# Fitting a minibinder to a pyridoxamine 5'-phosphate oxidase domain

A protein surface that mixes oily side chains, charges and exposed backbone poses a chemical problem. A binder gains by burying nonpolar groups, but any polar group it covers loses its water and needs a new partner. Here a 65-residue helical minibinder faces that problem on a pyridoxamine 5'-phosphate oxidase N-terminal domain-containing protein from Bacillota.

Target sequence: MDFKDCMQFIMESQATCTLCTVEGDQPRGRGMIPLWVKDDGIYFTTAASKNLYKQLRTNSKVELCFVTSQPIKHLRVMGDVEFVEDSALREKALEERPFLKALGFDTSNNPNFILFRVVNGEAHFWTWGDNLKEADIPRIKF

Starting binder: GKSLKELKEELLELLEDFFKKNGLTEEQAAKFDGDEEFISGMTPEEQERFLYLNKEIMKHQYENQ

A model of the two together, with the target as the first chain:
């Protein structure tokens, strides 16, 4: 079991998660939809005006919690956030979300447009059979 | 199946229709970047379509890397 299994699960499970952050000593969470799932990380967009961005700037530690019910299966991914400044990747992200471009977020240089990825991570699956056996769950590094 | 270009165009149309129907300004719309927060304002049918299109775009890109 490796990170490709995690990527496949995210793609097949209709790809929503709770993205957990830390604000001081307070955990925070909100629903997020990944932009890309790549070998080098899980990518998201946000706006610089959002609390999420401010939290990530002060503490890069995150956890993603993907949950399905058919089957009952969870994927938990912890890692660090890295902001993506590469102009080619930022332009590709705008291309993938053409609505933003069509409404006047016209360049990858817009300071309110934030592209980030979760890297240096560790993931694990949880299924009902793992209940009370969590110490035995394999960890997947990426 | 549909091409990546077709999928992106359908996603754009869905989002534009949603923002127009709700009277959202360009500034407000720019803060809704496909995150779960803004799709929660869609009808269940619109949410299903958005999630489907997003998934197919992700799969297409993964398969072409």
């Amino acid at each position: 079991m490796d990170f490709k299994d995690c990527m496949q699960f995210i793609m097949e499970s209709q790809a929503t998660c709770t993205l957990c952050t830390v604000e001081g000593d307070q955990p925070r969470g909100r629903g997020m939809i990944p932009l890309w799932v790549k070998d080098d990380g899980i990518y998201f967009t946000t706006a610089a005006s959002k609390n999420l961005y401010k939290q990530l700037r002060t503490n890069s530690k995150v956890e993603l919690c993907f949950v399905t019910s058919q089957p009952i299966k969870h994927l938990r991914v912890m890692g660090d956030v890295e902001f993506v400044e590469d102009s080619a990747l930022r332009e590709k992200a705008l291309e993938e979300r053409p609505f933003l471009k069509a409404l006047g977020f016209d360049t990858s240089n817009n300071p309110n447009f934030i592209l980030f990825r979760v890297v240096n991570g560790e993931a694990h699956f949880w299924t009902w059979g793992d209940n009370l056996k969590e110490a035995d769950i394999p960890r997947i590094k990426f | 199946g549909k091409s990546l270009k077709e999928l992106k165009e359908e996603l754009l149309e869905l989002l534009e229709d949603f923002f127009k129907k709700n009277g959202l300004t360009e500034e407000q719309a720019a803060k809704f970047d496909g995150d779960e927060e803004f799709i929660s304002g869609m009808t269940p049918e619109e949410q299903e379509r958005f999630l489907y299109l997003n998934k197919e775009i992700m799969k297409h890109q993964y398969e072409n890397q």

All structures and binding outcomes described here come from computation, and none is a measurement. Each design is built on, and compared with, the current lead, meaning the best design so far. Substitutions are always in the binder, and target residues are identified as such.

## Along the binder's helices

The starting sequence is the initial lead, although the model cannot place it reliably on the target. The first design changes L to D at position 12 in helix 1 and K to I at position 55 in helix 4, and predicted affinity decreases. Neither version has a dependable placement, so contacts cannot explain the difference.

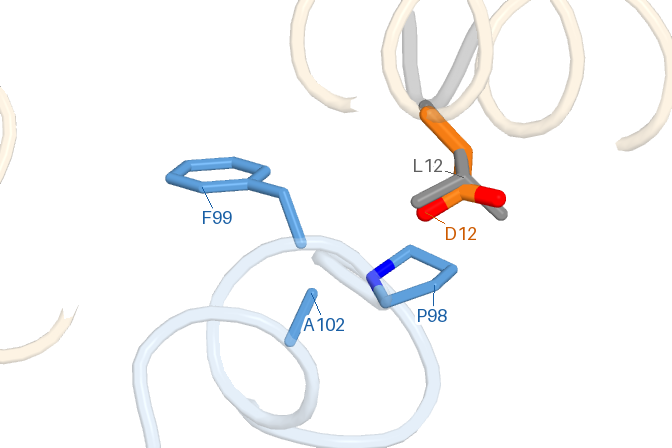
L to D at position 12 near target P98, F99 and A102, with the old side chain gray, the new one orange and target residues blue. These views use one predicted model apiece and draw its polar contacts as dashes; only those that persist from model to model count as bonds in the text.

The next design combines F to Y at position 19 in helix 1 with three substitutions in helix 4: F to K at 50, K to P at 55 and Q to L at 61. It is inferior by the score, and its placement is again uncertain. Proline lacks the amide hydrogen that a helix needs, which makes it a plausible but unproven cause.

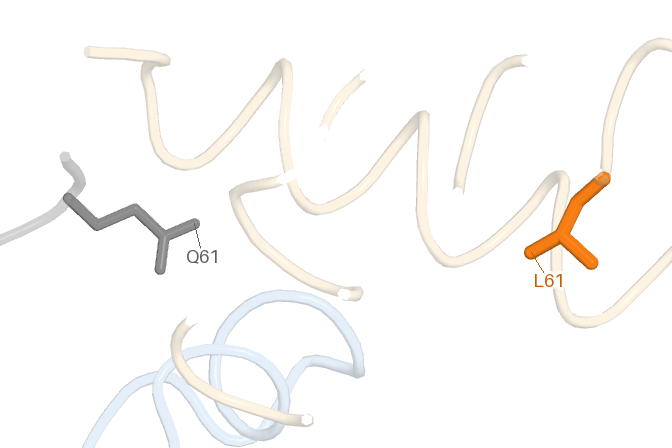
Q to L at position 61, with the old binder laid onto the new pose and no target residue close enough to draw.

Changing E to M at position 16, E to R at 36, E to D at 37 and F to L at 50 is predicted to be neutral. These substitutions span helices 1, 3 and 4 and remove some negative charge, yet no settled interface emerges. The lead stays the same.

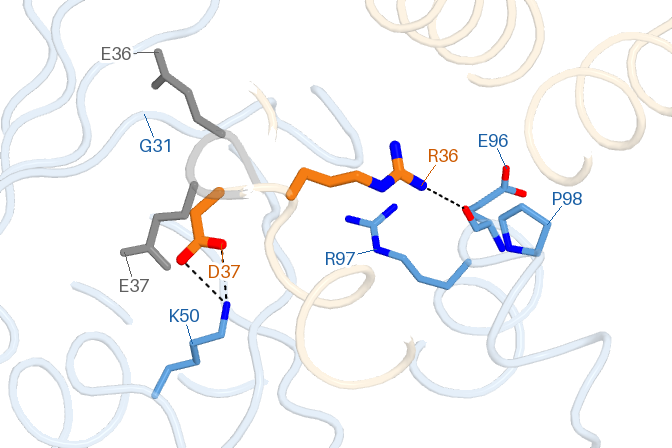
E to R at position 36 and E to D at 37 near target G31, K50 and R97, with the old binder laid onto the new pose.

D to P at position 35 in helix 3, paired with M to I at 58 in helix 4, is predicted to diminish binding. Both new residues suit a helix less well in general, but there are no reliable contacts to show what matters here.

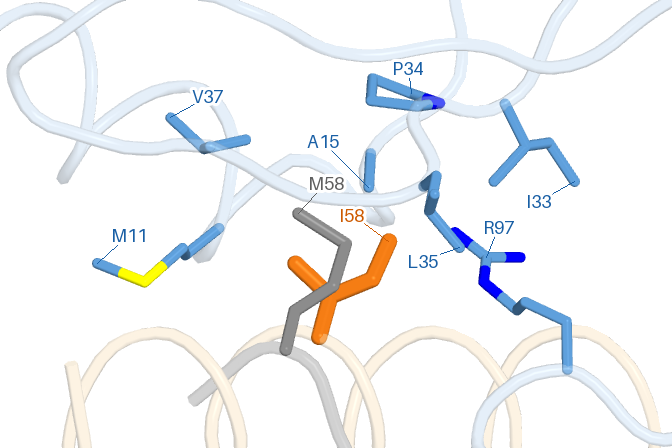
M to I at position 58 near target M11, P34 and L35.

With F to A at position 50 and L to A at 51, predicted affinity falls. Helix 4 gives up nonpolar surface that it might otherwise bury, although this is only a guess while the binder's location remains unresolved.

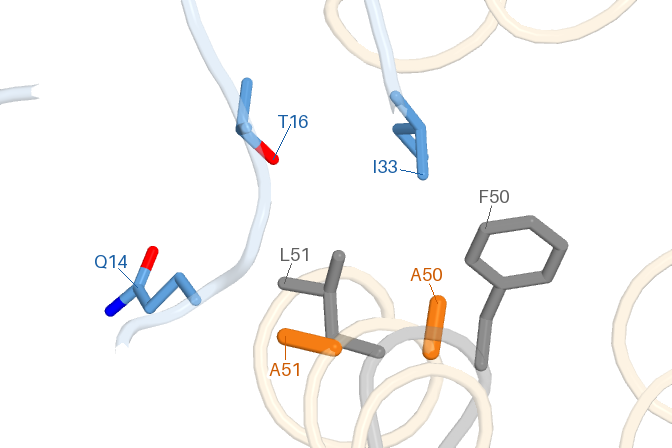
F to A at position 50 and L to A at 51 near target Q14, T16 and I33.

## Helix 2 and the middle of the binder

A to H at position 29, in helix 2, is predicted to be beneficial, and this design becomes the current lead. The binder now takes a definite position, with H29 resting against target L103. The imidazole ring offers a broader face than alanine's methyl group, which may help to seat the helix. Because the substitution stands alone, the gain belongs to it.

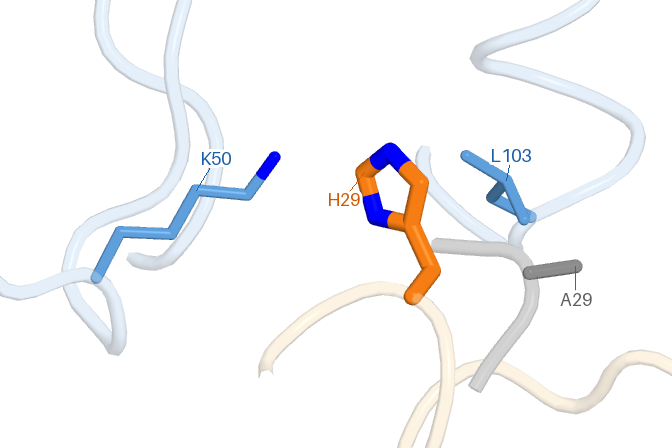
A to H at position 29 near target K50 and L103, with the old binder laid onto the new pose.

A design with K to Q at position 8, L to M at 12, H to L at 29 and N to Q at 54 is predicted to be deleterious. In the lead, binder K8, L12 and H29 meet target E96, P98 and L103 respectively, while N54 grazes target I33, P34 and R97. The variant no longer docks convincingly. With so many contact points altered together, none can be singled out.

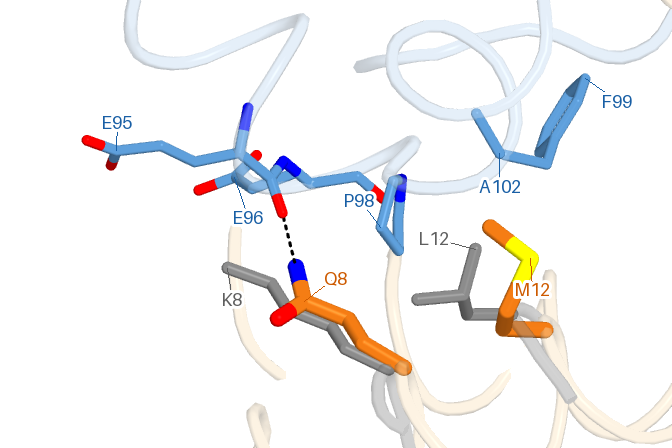
K to Q at position 8 and L to M at 12 near target E96, P98 and F99.

When L to V at position 12, D to V at 35 and M to Y at 58 are combined, the modelled interface deteriorates, and the placement becomes uncertain. The lead's L12 touches target P98, and its M58 nestles among target M11, A15 and P34. Its D35 hydrogen-bonds through the main chain to target G31 and through the side chain to the backbone of target I33. Valine cannot make that side-chain bond, and a rigid tyrosine may fit poorly where methionine can bend.

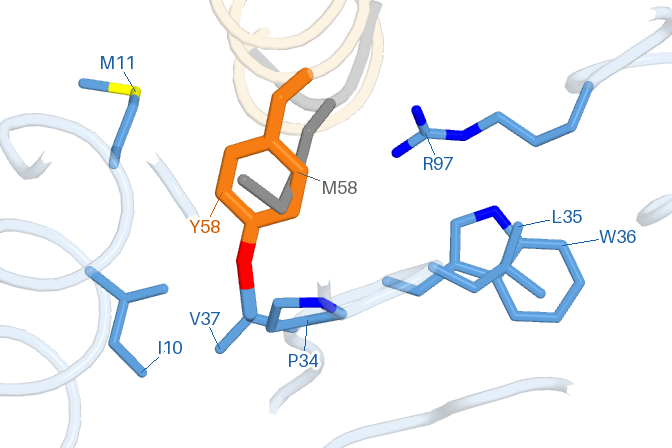
M to Y at position 58 near target M11, P34 and W36.

E to P at position 26, D to P at 35 and Q to N at 61 together leave predicted affinity essentially unchanged, and the lead is retained. Position 26 skims target L103 in both versions. Binder P35 loses the hydrogen bonds to target G31 and I33, and N61 stays against target W36 but lacks glutamine's bond to target E96. Nearby, binder D33 loses its salt bridge to target R30, while binder K31 and D33 pick up contacts with target K50. Gains may offset losses, but the contacts do not establish this.

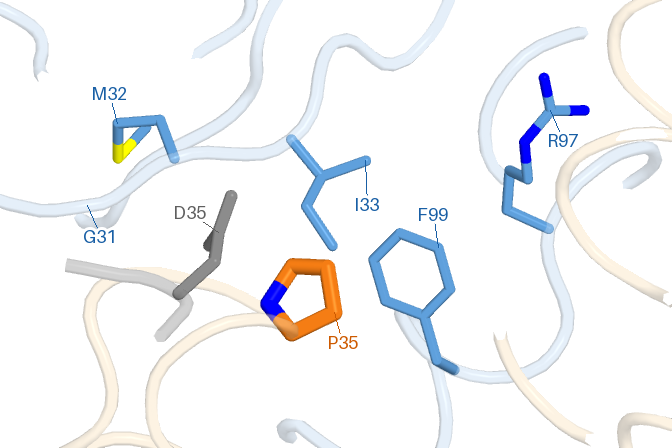
D to P at position 35 near target G31, M32 and I33.

The combination of H to D at position 29, L to F at 51 and K to Y at 59 is predicted to boost binding, and all three pass into the lead. Binder D29 keeps the contact with target L103 and adds a salt bridge and a main-chain hydrogen bond to target K50. F51 lies against target Q14 and T16, which leucine only brushed, and Y59 meets target M11 as lysine did. Charge pairing and fuller packing could both contribute.

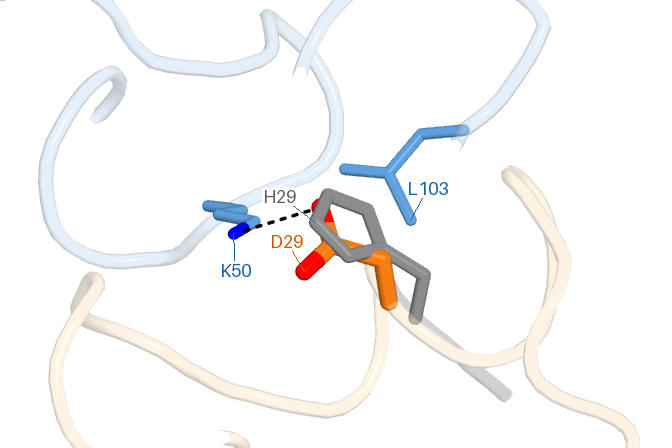
H to D at position 29 near target K50 and L103.

With D to T at position 33 and E to D at 36, predicted affinity decreases sharply, and the binder loses its defined placement. In the lead, the loop residue D33 forms a salt bridge with target R30 and hydrogen-bonds to the backbone of target N51 and L52. Binder E36, in helix 3, pairs its main chain with that of target G31. Threonine cannot replace a carboxylate's charge, so the loss of D33 is an attractive explanation, though the shorter side chain at 36 may share the blame.

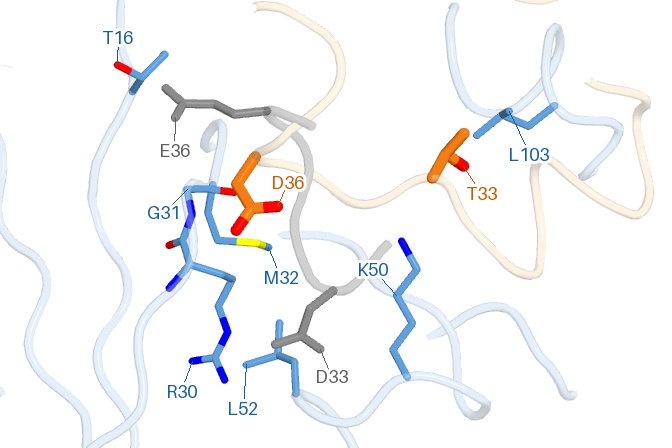
D to T at position 33 and E to D at 36 near target R30, G31 and L52, with the variant laid onto the earlier design's pose.

## Helices 1 and 4 against the target

The design carrying K to I at position 8 and K to R at 55 is superior by the score and takes over as lead. Binder I8 keeps lysine's contact with target E96 and also reaches target P98, whose nonpolar ring suits a branched hydrocarbon. R55 leans on target M11, which lysine scarcely met, and binder L12 gains a contact with target K101. Closer packing by either helix may account for the gain.

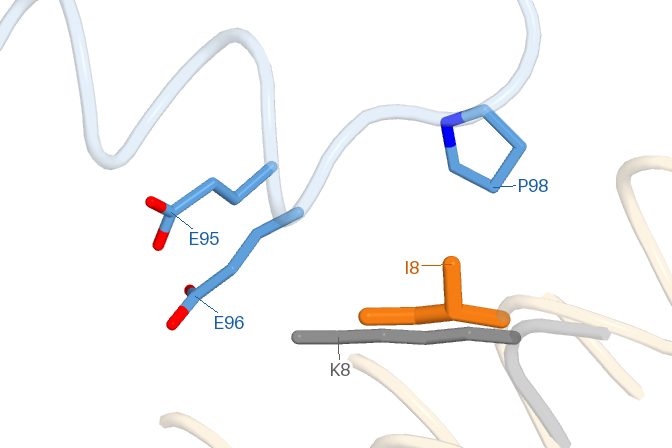
K to I at position 8 near target E95, E96 and P98.

L to M at position 15 with D to P at 35 is predicted to diminish binding. Binder M15 keeps target F99 but loses target P98, and the neighboring L11 and L12 shift toward that same phenylalanine. P35 gives up aspartate's hydrogen bonds to target G31 and I33, along with a salt bridge to target R97 present in this lead. The polar losses seem the likelier cost.

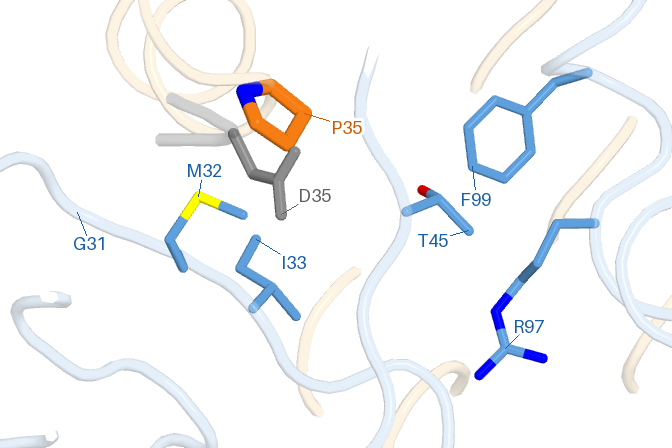
D to P at position 35 near target G31, I33 and R97.

Another design takes L to M at position 15, F to M at 32, Y to K at 59 and Q to N at 61. The modelled interface improves, and all four are carried forward. Helix 1 again shifts toward target F99, so that shift is compatible with a gain, which strengthens the suspicion against proline in the preceding design. Binder M32 preserves the main-chain bond to target K50. The restored K59 adds a salt bridge to target E12, and N61 hydrogen-bonds to target K92 as well as E96. These polar pairings may help, but neither is tested alone.

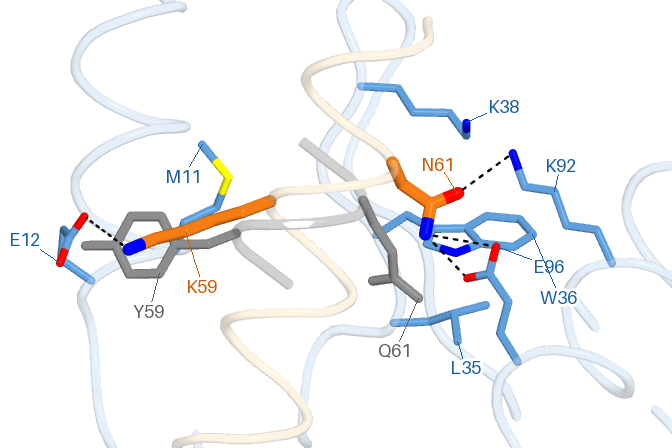
Y to K at position 59 and Q to N at 61 near target M11, E12, W36, K92 and E96.

F to H at position 19, on its own, is predicted to be deleterious. The phenylalanine in helix 1 covers target F99, A102 and L103, whereas histidine reaches only L103. A smaller, more polar ring appears to be a poor match for this oily patch. The effect also spreads to helix 4, where binder N54 and I57 lose their contacts with target R97.

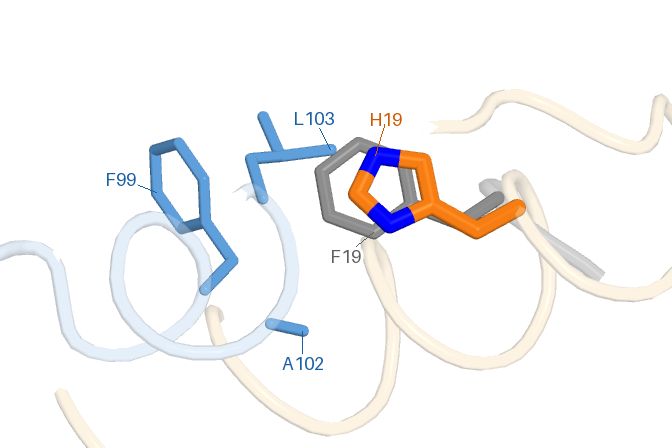
F to H at position 19 near target F99, A102 and L103.

## Around target L103 and the G31 strand

Predicted affinity increases with E to P at position 26 and D to H at 29, and this design becomes the current lead. Binder P26 keeps the contact with target L103 but drops the one with target G104. Proline is often tolerated near the start of a helix, as it is placed here. The returning H29 trades the salt bridge to target K50 for a hydrogen bond, retains the main-chain bond, and touches target F105 as well as L103. Histidine may suit this border between polar and oily surface, although its share of the gain cannot be separated from proline's.

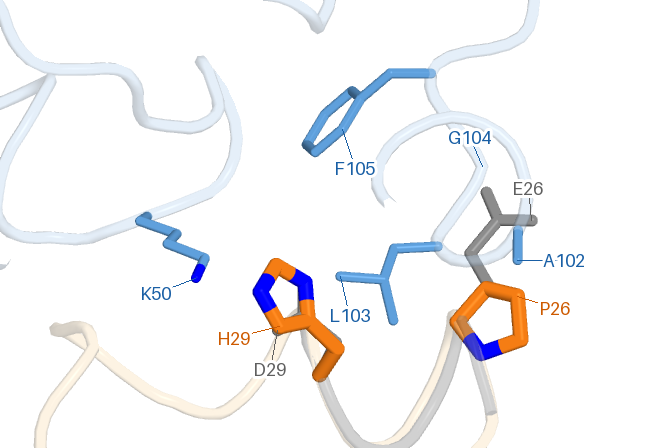
E to P at position 26 and D to H at 29 near target K50, L103 and F105.

L to N at position 12, E to V at 16 and D to P at 35 give a design that is inferior by the score. Binder N12 swaps leucine's nonpolar contact with target F99 for a hydrogen bond to its backbone, and V16 makes only a glancing contact with that residue. P35 again lacks the bonds to target G31 and I33. Binder E36 also loses its main-chain pairing with target G31, and binder D33 its bond to target L52, suggesting that the whole segment loosens.

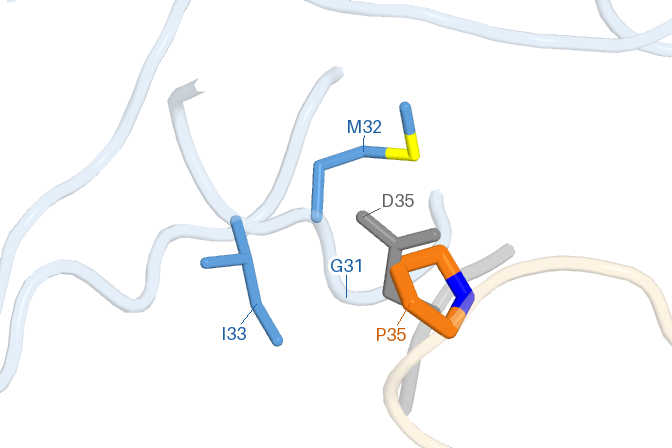
D to P at position 35 near target G31, M32 and I33.

Replacing I with M at position 8 and Q with R at 65 is predicted to weaken binding. Binder M8 still meets target E96 but misses target P98. At the C terminus, glutamine lies against target K38 and hydrogen-bonds to the backbone of target D39, while arginine hardly reaches D39, perhaps because the lysine repels it. Binder N54 also loses its bonds to target P34 and R97.

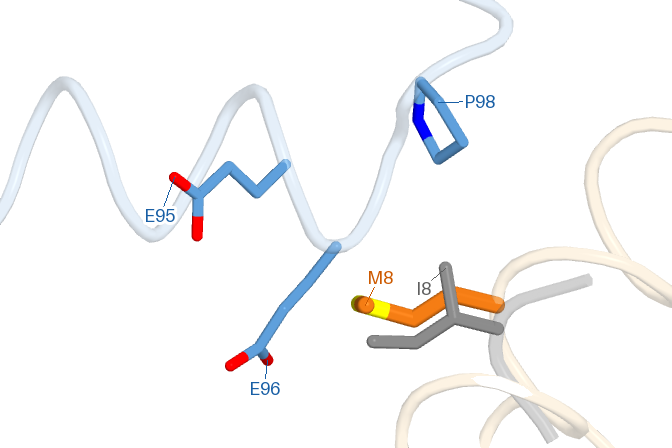
I to M at position 8 near target E95, E96 and P98.

With L to F at position 4, D to P at 35 and E to D at 36, the modelled interface deteriorates. Binder F4 gains a contact with target E96, but positions 35 and 36 both lose their main-chain pairing with target G31. D36 keeps a side-chain bond to that backbone, while P35 loses the bond to target I33. The added contact apparently cannot repay these losses.

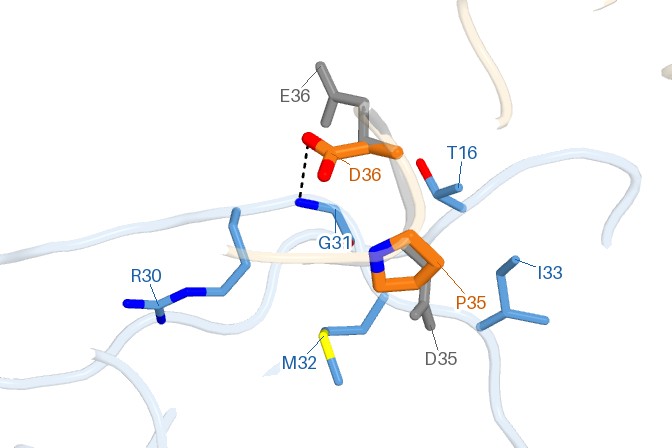
D to P at position 35 and E to D at 36 near target R30, G31 and I33.

## The whole interface

The best design overall is the lead that acquires P26 and regains H29. It is far superior to the start by the score, and its interface is modelled with confidence. It differs from the start at binder I8, M15, P26, H29, M32, F51, R55 and N61.

Final binder: GKSLKELIEELLELMEDFFKKNGLTPEQHAKMDGDEEFISGMTPEEQERFFYLNREIMKHNYENQ

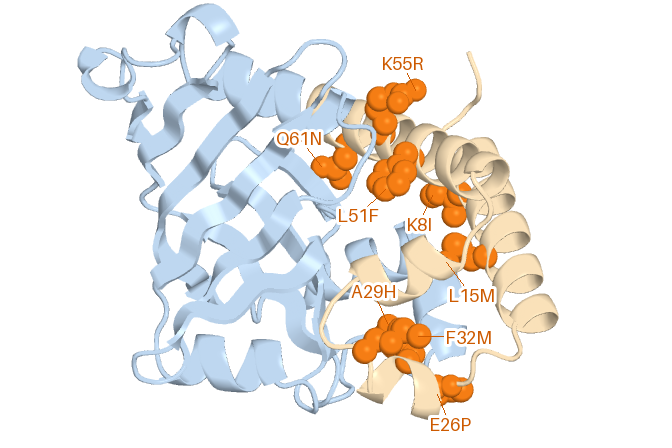
The final complex, with the target pale blue, the binder pale orange and side chains that differ from the start as orange spheres.

## What this target wants from a binder

The predictions favor nonpolar side chains over target P98, F99, A102 and L103, supplied by binder I8, L11, L12, M15 and F19. Beside that patch, they favor histidine at position 29, which can touch target L103 and F105 while bonding to target K50. Only positions 19 and 29 are tested by single substitutions, so the other preferences are less certain.

In the middle of the binder, the models favor carboxylates and an available main chain: D33 for target R30 and the N51 and L52 backbone, and D35 and E36 for the backbone at target G31 and I33. Along helix 4, they favor nonpolar bulk at binder F51, M58 and Y62 against the target surface around M11, A15 and W36. Polar partners border it, with binder N54 at target R97, K59 at target E12, N61 at target K38 and E96, and Q65 at target D39.

The predictions argue against a polar ring at binder position 19 and, more tentatively, against removing the charge at 33 or shortening the side chain at 36. They also discourage proline at 35, which appears in no improved design and removes hydrogen bonds to the target backbone wherever the contacts can be compared.